# Antibody Fv design against a DUF6152 family protein

The target is a DUF6152 family protein from Microvirga.

Target sequence: MKYPLFGLFFSGALLTGGIAVAHHGWGSYDAARPISITSNVQRTSWENPHVTVVVSHQNKSWDAVLAPPFRMSARGLNPDLIKPGTPVQLEGYPSTRTDTEMRAERIIVGGKTYELR

Starting Fv, numbered sequentially along each chain: VH: DVQLQESGPSLVKPSQTLSLTCSVTGDSITNNFWSWIRKFPGNRLEYMGFVDEDGDTYYNPSLKSRISITRDTSKNQYYLDLNSVTTEDTATYYCANGGLVYWGQGTLVTVSA VL: DIVLTQSPATLSVTPGNSVSLSCRASQSVSIGLHWYQQKSHESPRLLIKYINKLVSGIPSRFSGSGSGTDFTLSINSVETEDFGMYFCQQSDSLPFTFGGGTKLEIK

Here is the predicted structure of the unmutated complex.
């Protein structure tokens, strides 16, 4: 395995929920509890299967799962637009598995709203 | 280590459905999106489509409504169905993850009467 | 569809010499341009992702460059194990597309 073998590839949860539930799909996020985070990007990972950013929210570091790189590009986003230090607003839903993780359905950056869904 | 392996028939008759299985080990298929790619004689590669971690699909318009990609998360497998094949569908078929980093070994499928 | 045109179709080189392989896109590609090697009877192997990011485990003699519609894979001091097919691939727009390939062969 080219990845760190300590722990699993799941985002902080080893075997969450039901057997057929997609762990990284929208079903792993609580759509009944919308969350909005306004922060500066601390780190960005532009990788498959999803672009992610780390932001501060309520004095904790949150992982925000964005769209896959191809969808980010199709919507007009790129690594420079969300580089560390960039102010962003993230609107989406918190993970049902990991306390400081959310998945964004939109990002507001540079005065423009980008739909990620 | 993520490993992918294609399986299925090596010979399919024209007008039939080409059906292939990709078996994935070393990761759950719910953690990524998963692709099918084919390589024609003469080295032309074609991206066929994917199934994502929500089970939603994308299909290359060049394949119109002939293609279906499905998955079985309990078996950690995903599938390609290509309907109404012709000899022009003769190719080596690959499965791969969404970033096209991990590829299966490829399986040659010949469409011949 | 974004058409990727690779040139030359075949490149003959003596080991030890350096080469550059061209990939030209029919439309501008932002950052989703990647390079693969495929040897006979093997699956494609990712060498360079996002124009110029060398993949872990790939020798540093491989490098990528370019922007817009013009991209280059460079191999500094070609080794005998480098012979085979090379493909560029774009992931900026669906469907993802591949170039027609450049065959690198021994002179």
């Amino acid at each position: 395995m080219k990845y760190p073998l300590f722990g699993l590839f799941f985002s902080g949860a080893l075997l969450t929920g039901g057997i057929a539930v997609a762990h990284h799909g929208w079903g792993s996020y609580d759509a009944a509890r919308p969350i909005s985070i306004t922060s500066n990007v601390q780190r960005t990972s532009w990788e498959n299967p999803h672009v992610t950013v780390v932001v501060s929210h309520q004095n904790k570091s949150w992982d925000a799962v964005l769209a896959p790189p191809f969808r980010m590009s199709a919507r007009g986003l790129n690594p420079d637009l969300i580089k560390p230090g960039t102010p962003v607003q993230l609107e989406g839903y918190p993970s049902t598995r990991t306390d400081t993780e959310m998945r964004a359905e939109r990002i507001i950056v540079g005065g423009k709203t980008y739909e990620l869904r | 280590d993520v490993q992918l392996q294609e399986s299925g028939p090596s010979l399919v008759k024209p007008s039939q459905t080409l059906s292939l299985t990709c078996s994935v080990t070393g990761d759950s298929i719910t953690n990524n999106f998963w692709s099918w790619i084919r390589k024609f004689p003469g080295n032309r590669l074609e991206y066929m489509g994917f199934v994502d971690e929500d089970g939603d699909t994308y299909y290359n318009p060049s394949l119109k409504s002939r293609i279906s990609i499905t998955r079985d998360t309990s078996k950690n497998q995903y599938y390609l169905d290509l309907n109404s094949v012709t000899t022009e569908d003769t190719a080596t078929y690959y499965c791969a993850n969404g970033g096209l980093v991990y590829w299966g070994q490829g399986t040659l499928v010949t469409v011949s009467a | 569809d974004i058409v990727l045109t690779q040139s030359p179709a075949t490149l003959s080189v003596t080991p030890g010499n350096s080469v550059s392989l061209s990939c030209r896109a029919s439309q501008s590609v932002s950052i989703g341009l990647h390079w693969y090697q495929q040897k006979s009877h093997e699956s494609p192997r990712l060498l360079i992702k996002y124009i110029n990011k060398l993949v872990s485990g790939i020798p540093s003699r491989f490098s990528g460059s370019g922007s817009g519609t013009d991209f280059t894979l460079s191999i500094n001091s070609v080794e005998t194990e480098d012979f085979g097919m090379y493909f560029c691939q774009q992931s900026d727009s669906l469907p993802f597309t591949f170039g027609g390939g450049t065959k690198l062969e021994i002179k």

All structures and changes in binding described here are computed predictions, not measurements.

1. What does VH Asn31→Ser do? Prediction: binding is essentially unchanged. Asparagine hydrogen-bonds to target His24, whereas the shorter serine only grazes His24 and Pro49, which suggests that the bond contributes little. The starting design is kept.

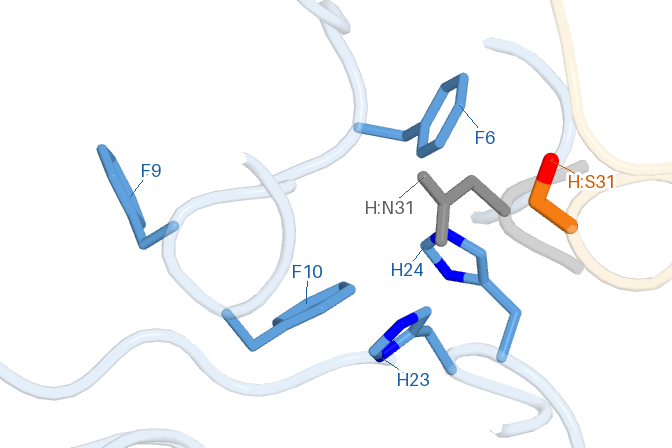
VH Asn31→Ser near target His23 and His24, with the old side chain gray, the new one orange and target residues blue. In every panel, a dashed line is a polar contact in that particular model; only those that persist from model to model count as bonds in the text.

2. How does VL Tyr50→Trp affect binding? Prediction: the change is expected to enhance affinity. Tyrosine rests against target Trp46. Tryptophan keeps that contact, extends over Glu47 and Pro69, and hydrogen-bonds to Glu47 and the Trp46 backbone. Its larger ring system probably covers this partly nonpolar surface more fully. This variant becomes the best design so far.

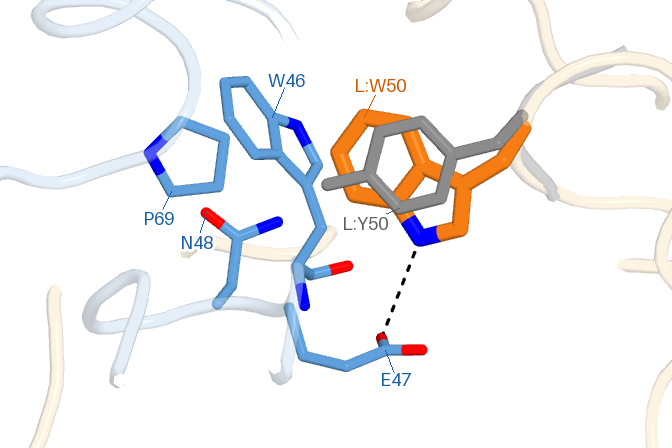
VL Tyr50→Trp with target Trp46, Glu47, Asn48 and Pro69.

3. What follows from VL Phe96→Gly? Prediction: the change is strongly deleterious. Phenylalanine lies against target Phe70, but glycine has no side chain and makes no lasting contact, and the Fv shifts on the target. Removing the ring probably leaves a gap in the hydrophobic packing around Phe70. VL Phe96 stays.

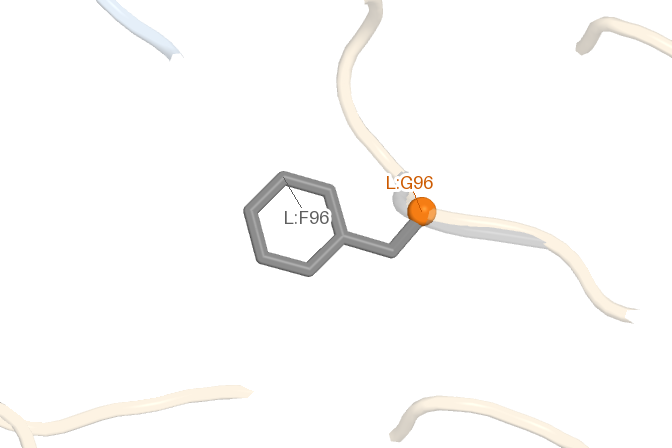
VL Phe96→Gly, with the old binder overlaid on the new pose and no target residue near enough to show.

4. What happens when VH Phe33→Asn, Phe50→Met and Asp54→Pro are combined? Prediction: binding is much weaker. VH Phe33 sits against target Pro49 and Phe70, while asparagine only brushes Asn48, Pro49 and Pro68. Methionine still reaches Phe70. Proline gives up the aspartate's contact with target Gly25 and its hydrogen bond to the Trp26 backbone.

The Fv moves, and VH Asn32 loses its packing against target Pro49. New interactions, including salt bridges from VH Asp52 to target Arg71 and VH Glu53 to target Arg103, apparently cannot compensate. No single change can be blamed, and none is kept.

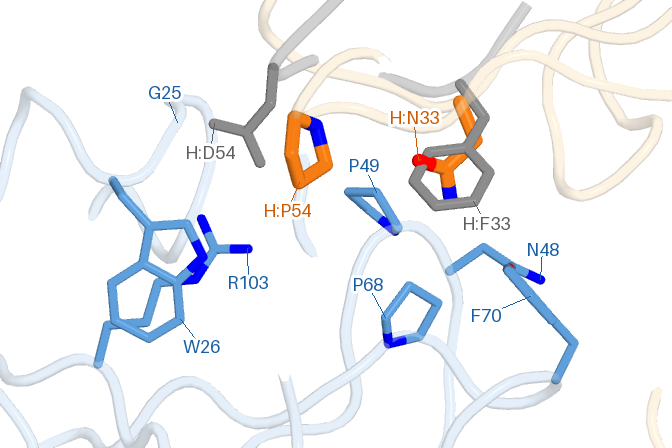
VH Phe33→Asn and Asp54→Pro among target residues including Gly25, Trp26, Pro49, Phe70 and Arg103.

5. What is the effect of VH Asn32→Asp? Prediction: binding is improved. Asparagine packs against target Pro49, whereas aspartate, similar in size but negatively charged, only skims His23 and Pro49. The Fv repositions, and VL Asp92 gains a hydrogen bond to target Ser73. The benefit may come from that rearrangement, since the local contacts do not explain it. This is now the best design so far.

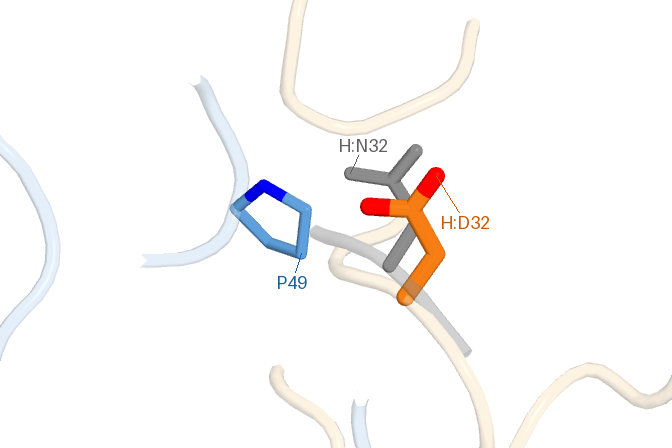
VH Asn32→Asp beside target Pro49.

6. How does VL Lys53→Arg fare? Prediction: the change is about neutral. Lysine has no persistent target contact, while arginine hydrogen-bonds to the backbone of target Trp46 and forms a salt bridge with Glu47 in a shifted pose. The cost of taking charged groups out of water may offset these bonds. The variant is not carried forward.

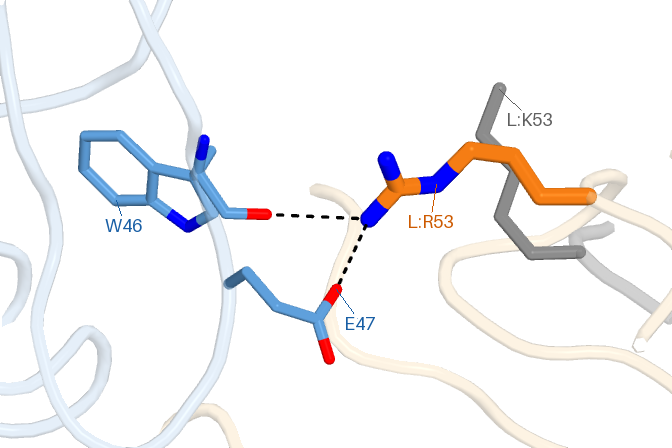
VL Lys53→Arg with target Trp46 and Glu47.

7. What does VH Phe50→Tyr do? Prediction: it is expected to reduce affinity. Either ring contacts target Phe70, but with tyrosine, VH Phe33 loses its packing against target Pro68. The added hydroxyl may be awkward to fit into this nonpolar cluster and so disturb the packing nearby. VH Phe50 is retained.

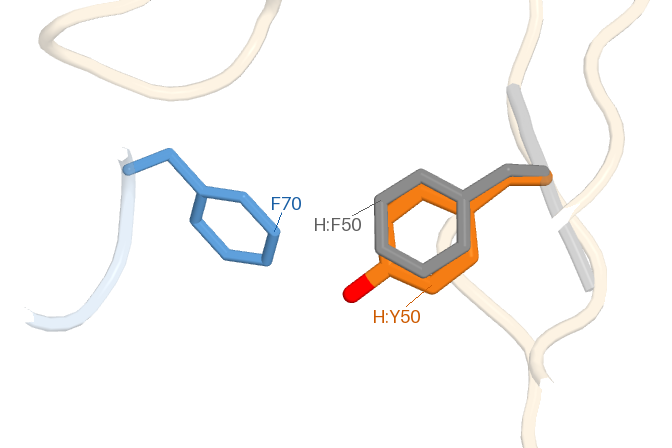
VH Phe50→Tyr beside target Phe70.

8. What comes of VH Asp32→Tyr, Glu53→His and Asp54→Phe together? Prediction: binding is greatly reduced. In the best design so far, VH Asp32 makes only glancing contact, VH Glu53 lies against target His24 and hydrogen-bonds to His50, and VH Asp54 engages target Gly25 and the Trp26 backbone. The variant cannot be placed reliably, so its contacts are unknown. Swapping acids for bulky rings may remove polar bonds and crowd these loops, but the individual effects cannot be separated. All three changes are dropped.

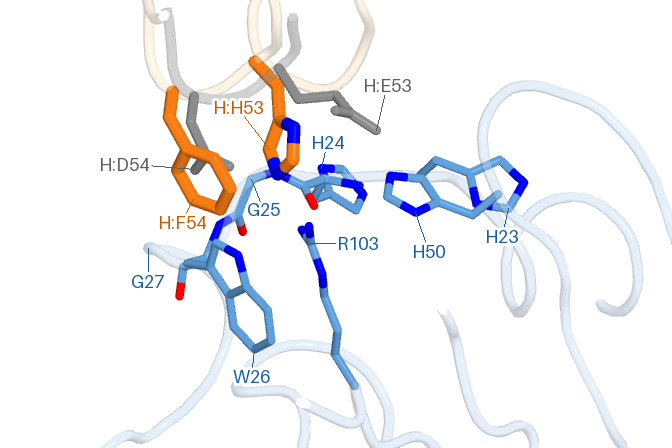
VH Glu53→His and Asp54→Phe overlaid on the earlier design's pose, near target His24, Gly25, Trp26 and His50.

9. How does binding respond to VH Phe33→Glu? Prediction: it is much weaker. The phenyl ring spans target Pro49, Pro68 and Phe70, and with glutamate no dependable model of the complex emerges. A carboxylate is probably a poor partner for this nonpolar patch, where it would shed water with little in return. VH Phe33 stays.

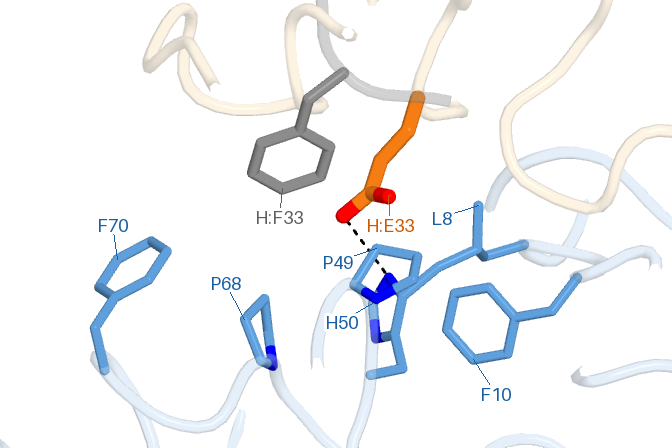
VH Phe33→Glu near target Pro49, His50, Pro68 and Phe70.

10. What does VL Trp50→Tyr do with VH Asp32 present? Prediction: the change is deleterious. Tyrosine keeps the packing against target Trp46 but loses the tryptophan's hydrogen bonds and its contacts with Glu47 and Pro69. As the Fv shifts, VH Phe33 comes off target Pro68 and VL Asp92 loses its bond to target Ser73. The larger ring seems to help position both chains, and it is kept.

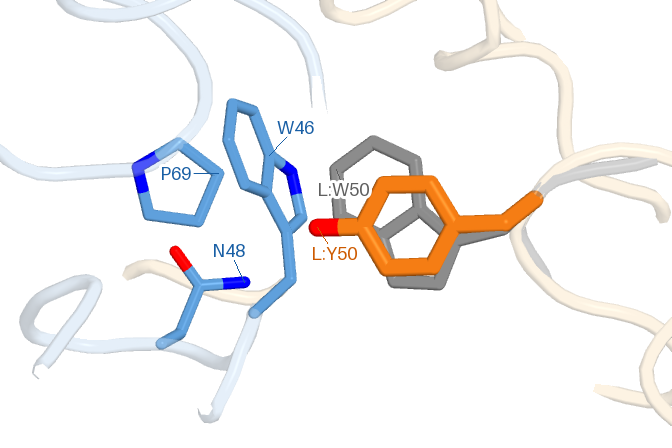
VL Trp50→Tyr with target Trp46, Asn48 and Pro69, the old binder overlaid on the new pose.

11. What results from VH Val101→Glu with VL Ile51→Thr and Lys53→Arg? Prediction: binding is stronger. Neither VH position 101 nor VL position 51 contacts the target consistently, before or after. VL Arg53, unlike lysine, hydrogen-bonds to the backbone of target Trp46, while VL Trp50 gives up its own bond there. VL Lys49 gains packing against target Glu47, and VL Ile31 loses its packing against Trp46.

Arginine alone is about neutral in variant 6, so the gain appears to need at least one of the other changes, perhaps acting through loop shape or charge. All three enter the best design so far.

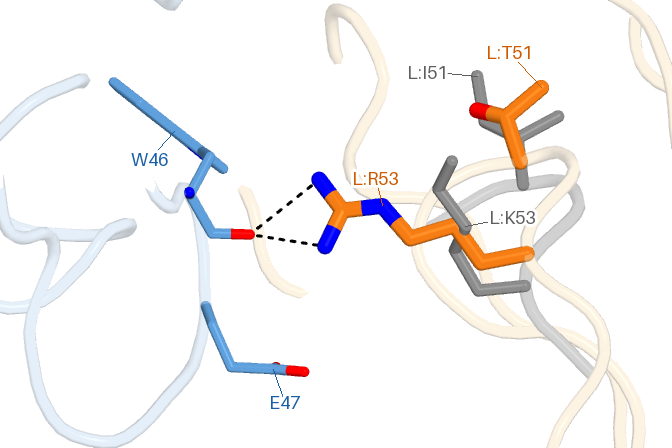
VL Lys53→Arg and Ile51→Thr with target Trp46 and Glu47.

12. What is the effect of VL Arg53→Tyr? Prediction: binding is reduced. The arginine's bond to the backbone of target Trp46 gives way to a faint contact with target Phe6. The pose changes and VL Trp50 regains its backbone bond, apparently without making up the loss. A flexible, positive side chain may suit the surroundings of target Glu47 better than a ring. VL Arg53 stays.

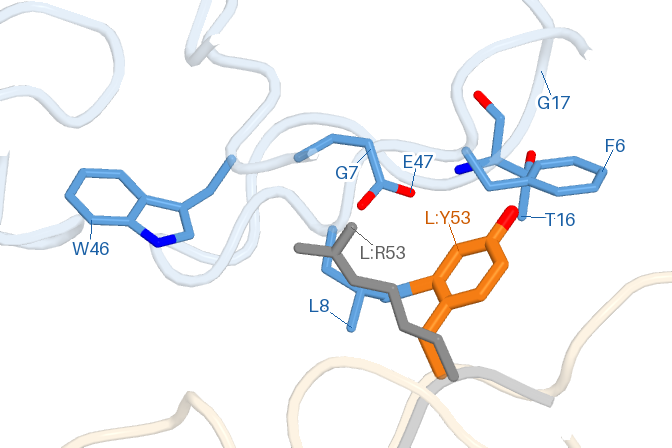
VL Arg53→Tyr among target residues including Phe6, Trp46 and Glu47.

13. How does VL Asp92→Tyr fare? Prediction: affinity is expected to stay about the same. Aspartate hydrogen-bonds to target Ser73, whereas tyrosine leans against it, and VL Trp50 recovers its bond to the backbone of target Trp46. These gains and losses may roughly cancel. VL Asp92 is retained.

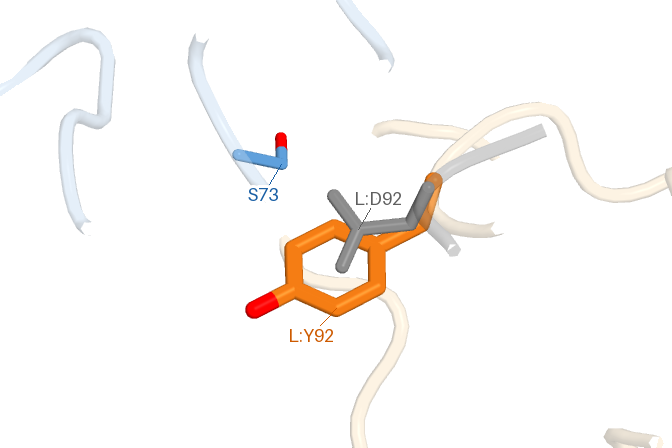
VL Asp92→Tyr beside target Ser73.

14. What does VL Trp50→Tyr do alongside the changes from variant 11? Prediction: it is expected to reduce affinity sharply. Tyrosine contacts target Trp46 and Glu47 and hydrogen-bonds to Asn48, but lacks the tryptophan's Pro69 contact and Glu47 bond. The Fv shifts, and VL Lys49 no longer packs against Glu47. Tyrosine misses that same contact and bond in every background tried, which may explain the preference for tryptophan. VL Trp50 remains.

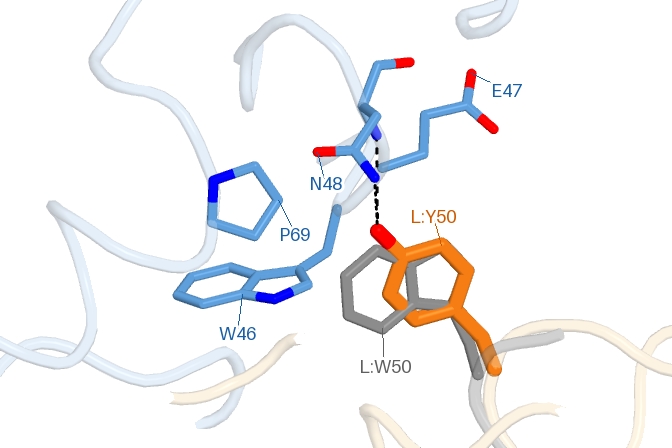
VL Trp50→Tyr with target Trp46, Glu47, Asn48 and Pro69.

15. What happens with VH Asn31→Leu, VH Asp32→Tyr and VL Arg53→Val? Prediction: the combination is strongly deleterious. It removes the side chains that hydrogen-bond to target His24 and the Trp46 backbone, and puts a large ring where aspartate only grazes target Pro49. The variant's placement is too uncertain to assign new contacts. VH Tyr32 also appears in variant 8 but is never tested alone, so its role remains open. None of the changes is kept.

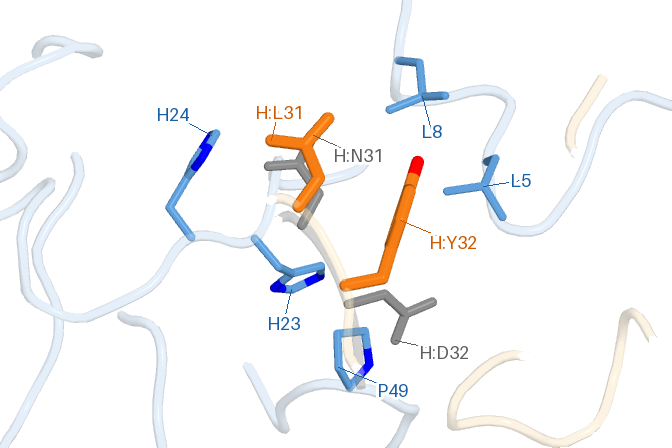
VH Asn31→Leu and Asp32→Tyr overlaid on the earlier design's pose, near target His23, His24 and Pro49.

16. What follows from VL Leu94→Arg? Prediction: binding is far weaker. Leucine nestles against target Phe70, while the arginine variant has no reliable bound arrangement. A long, charged side chain probably disrupts the hydrophobic cluster around that ring. VL Leu94 stays.

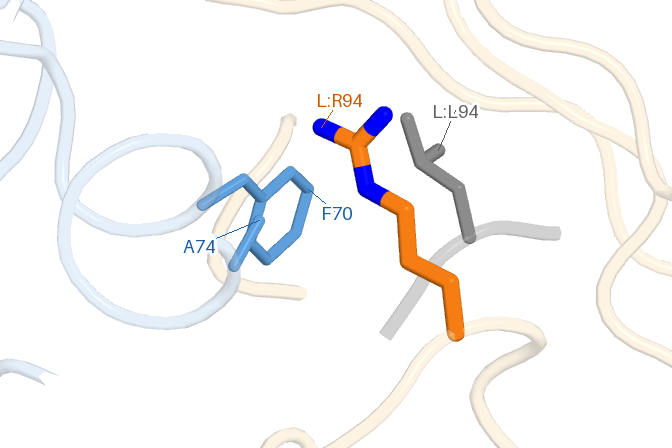
VL Leu94→Arg with target Phe70 and Ala74.

17. How does VL Ser56→Arg affect binding? Prediction: binding is essentially unchanged. Neither side chain stays in contact with the target, which probably explains why the added size and charge matter little. The change is not adopted.

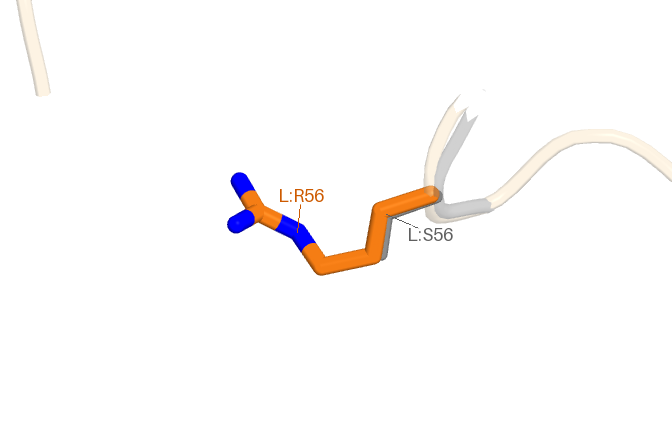
VL Ser56→Arg, with the old binder overlaid on the new pose and no target residue near enough to show.

The best design overall is variant 11, whose predicted binding is much stronger than that of the starting Fv and whose interface is modelled with confidence. It carries VH Asn32→Asp and Val101→Glu, with VL Tyr50→Trp, Ile51→Thr and Lys53→Arg.

Final Fv: VH: DVQLQESGPSLVKPSQTLSLTCSVTGDSITNDFWSWIRKFPGNRLEYMGFVDEDGDTYYNPSLKSRISITRDTSKNQYYLDLNSVTTEDTATYYCANGGLEYWGQGTLVTVSA VL: DIVLTQSPATLSVTPGNSVSLSCRASQSVSIGLHWYQQKSHESPRLLIKWTNRLVSGIPSRFSGSGSGTDFTLSINSVETEDFGMYFCQQSDSLPFTFGGGTKLEIK

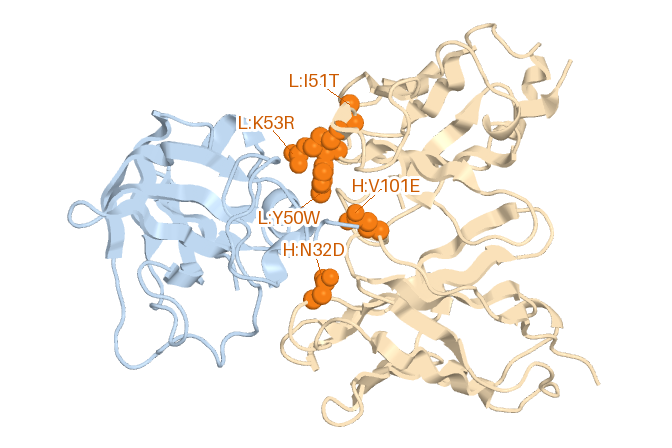
The whole final complex, with the target pale blue, the binder pale orange and side chains that differ from the start as orange spheres.

Against this target, the predictions favor a nonpolar cluster around target Phe70, built from VH Phe33, VH Phe50, VL Leu94 and VL Phe96. At target Trp46 and Glu47, they favor the broad ring of VL Trp50, which also reaches Pro69, supported by the positive VL Lys49 and Arg53. The acidic VH Glu53 and Asp54 supply hydrogen bonds to target His50 and the Trp26 backbone, though neither is tested alone. Aspartate is preferred to asparagine at VH position 32, while VH Glu101 and VL Thr51 are supported only as a set with VL Arg53.

VH position 31 and VL positions 56 and 92 tolerate the single changes tried. The predictions argue against putting a charge, a hydroxyl or a gap into the cluster around target Phe70, against tyrosine at VL position 50 or 53, and against replacing VH Asp32, Glu53 and Asp54 together with bulky rings.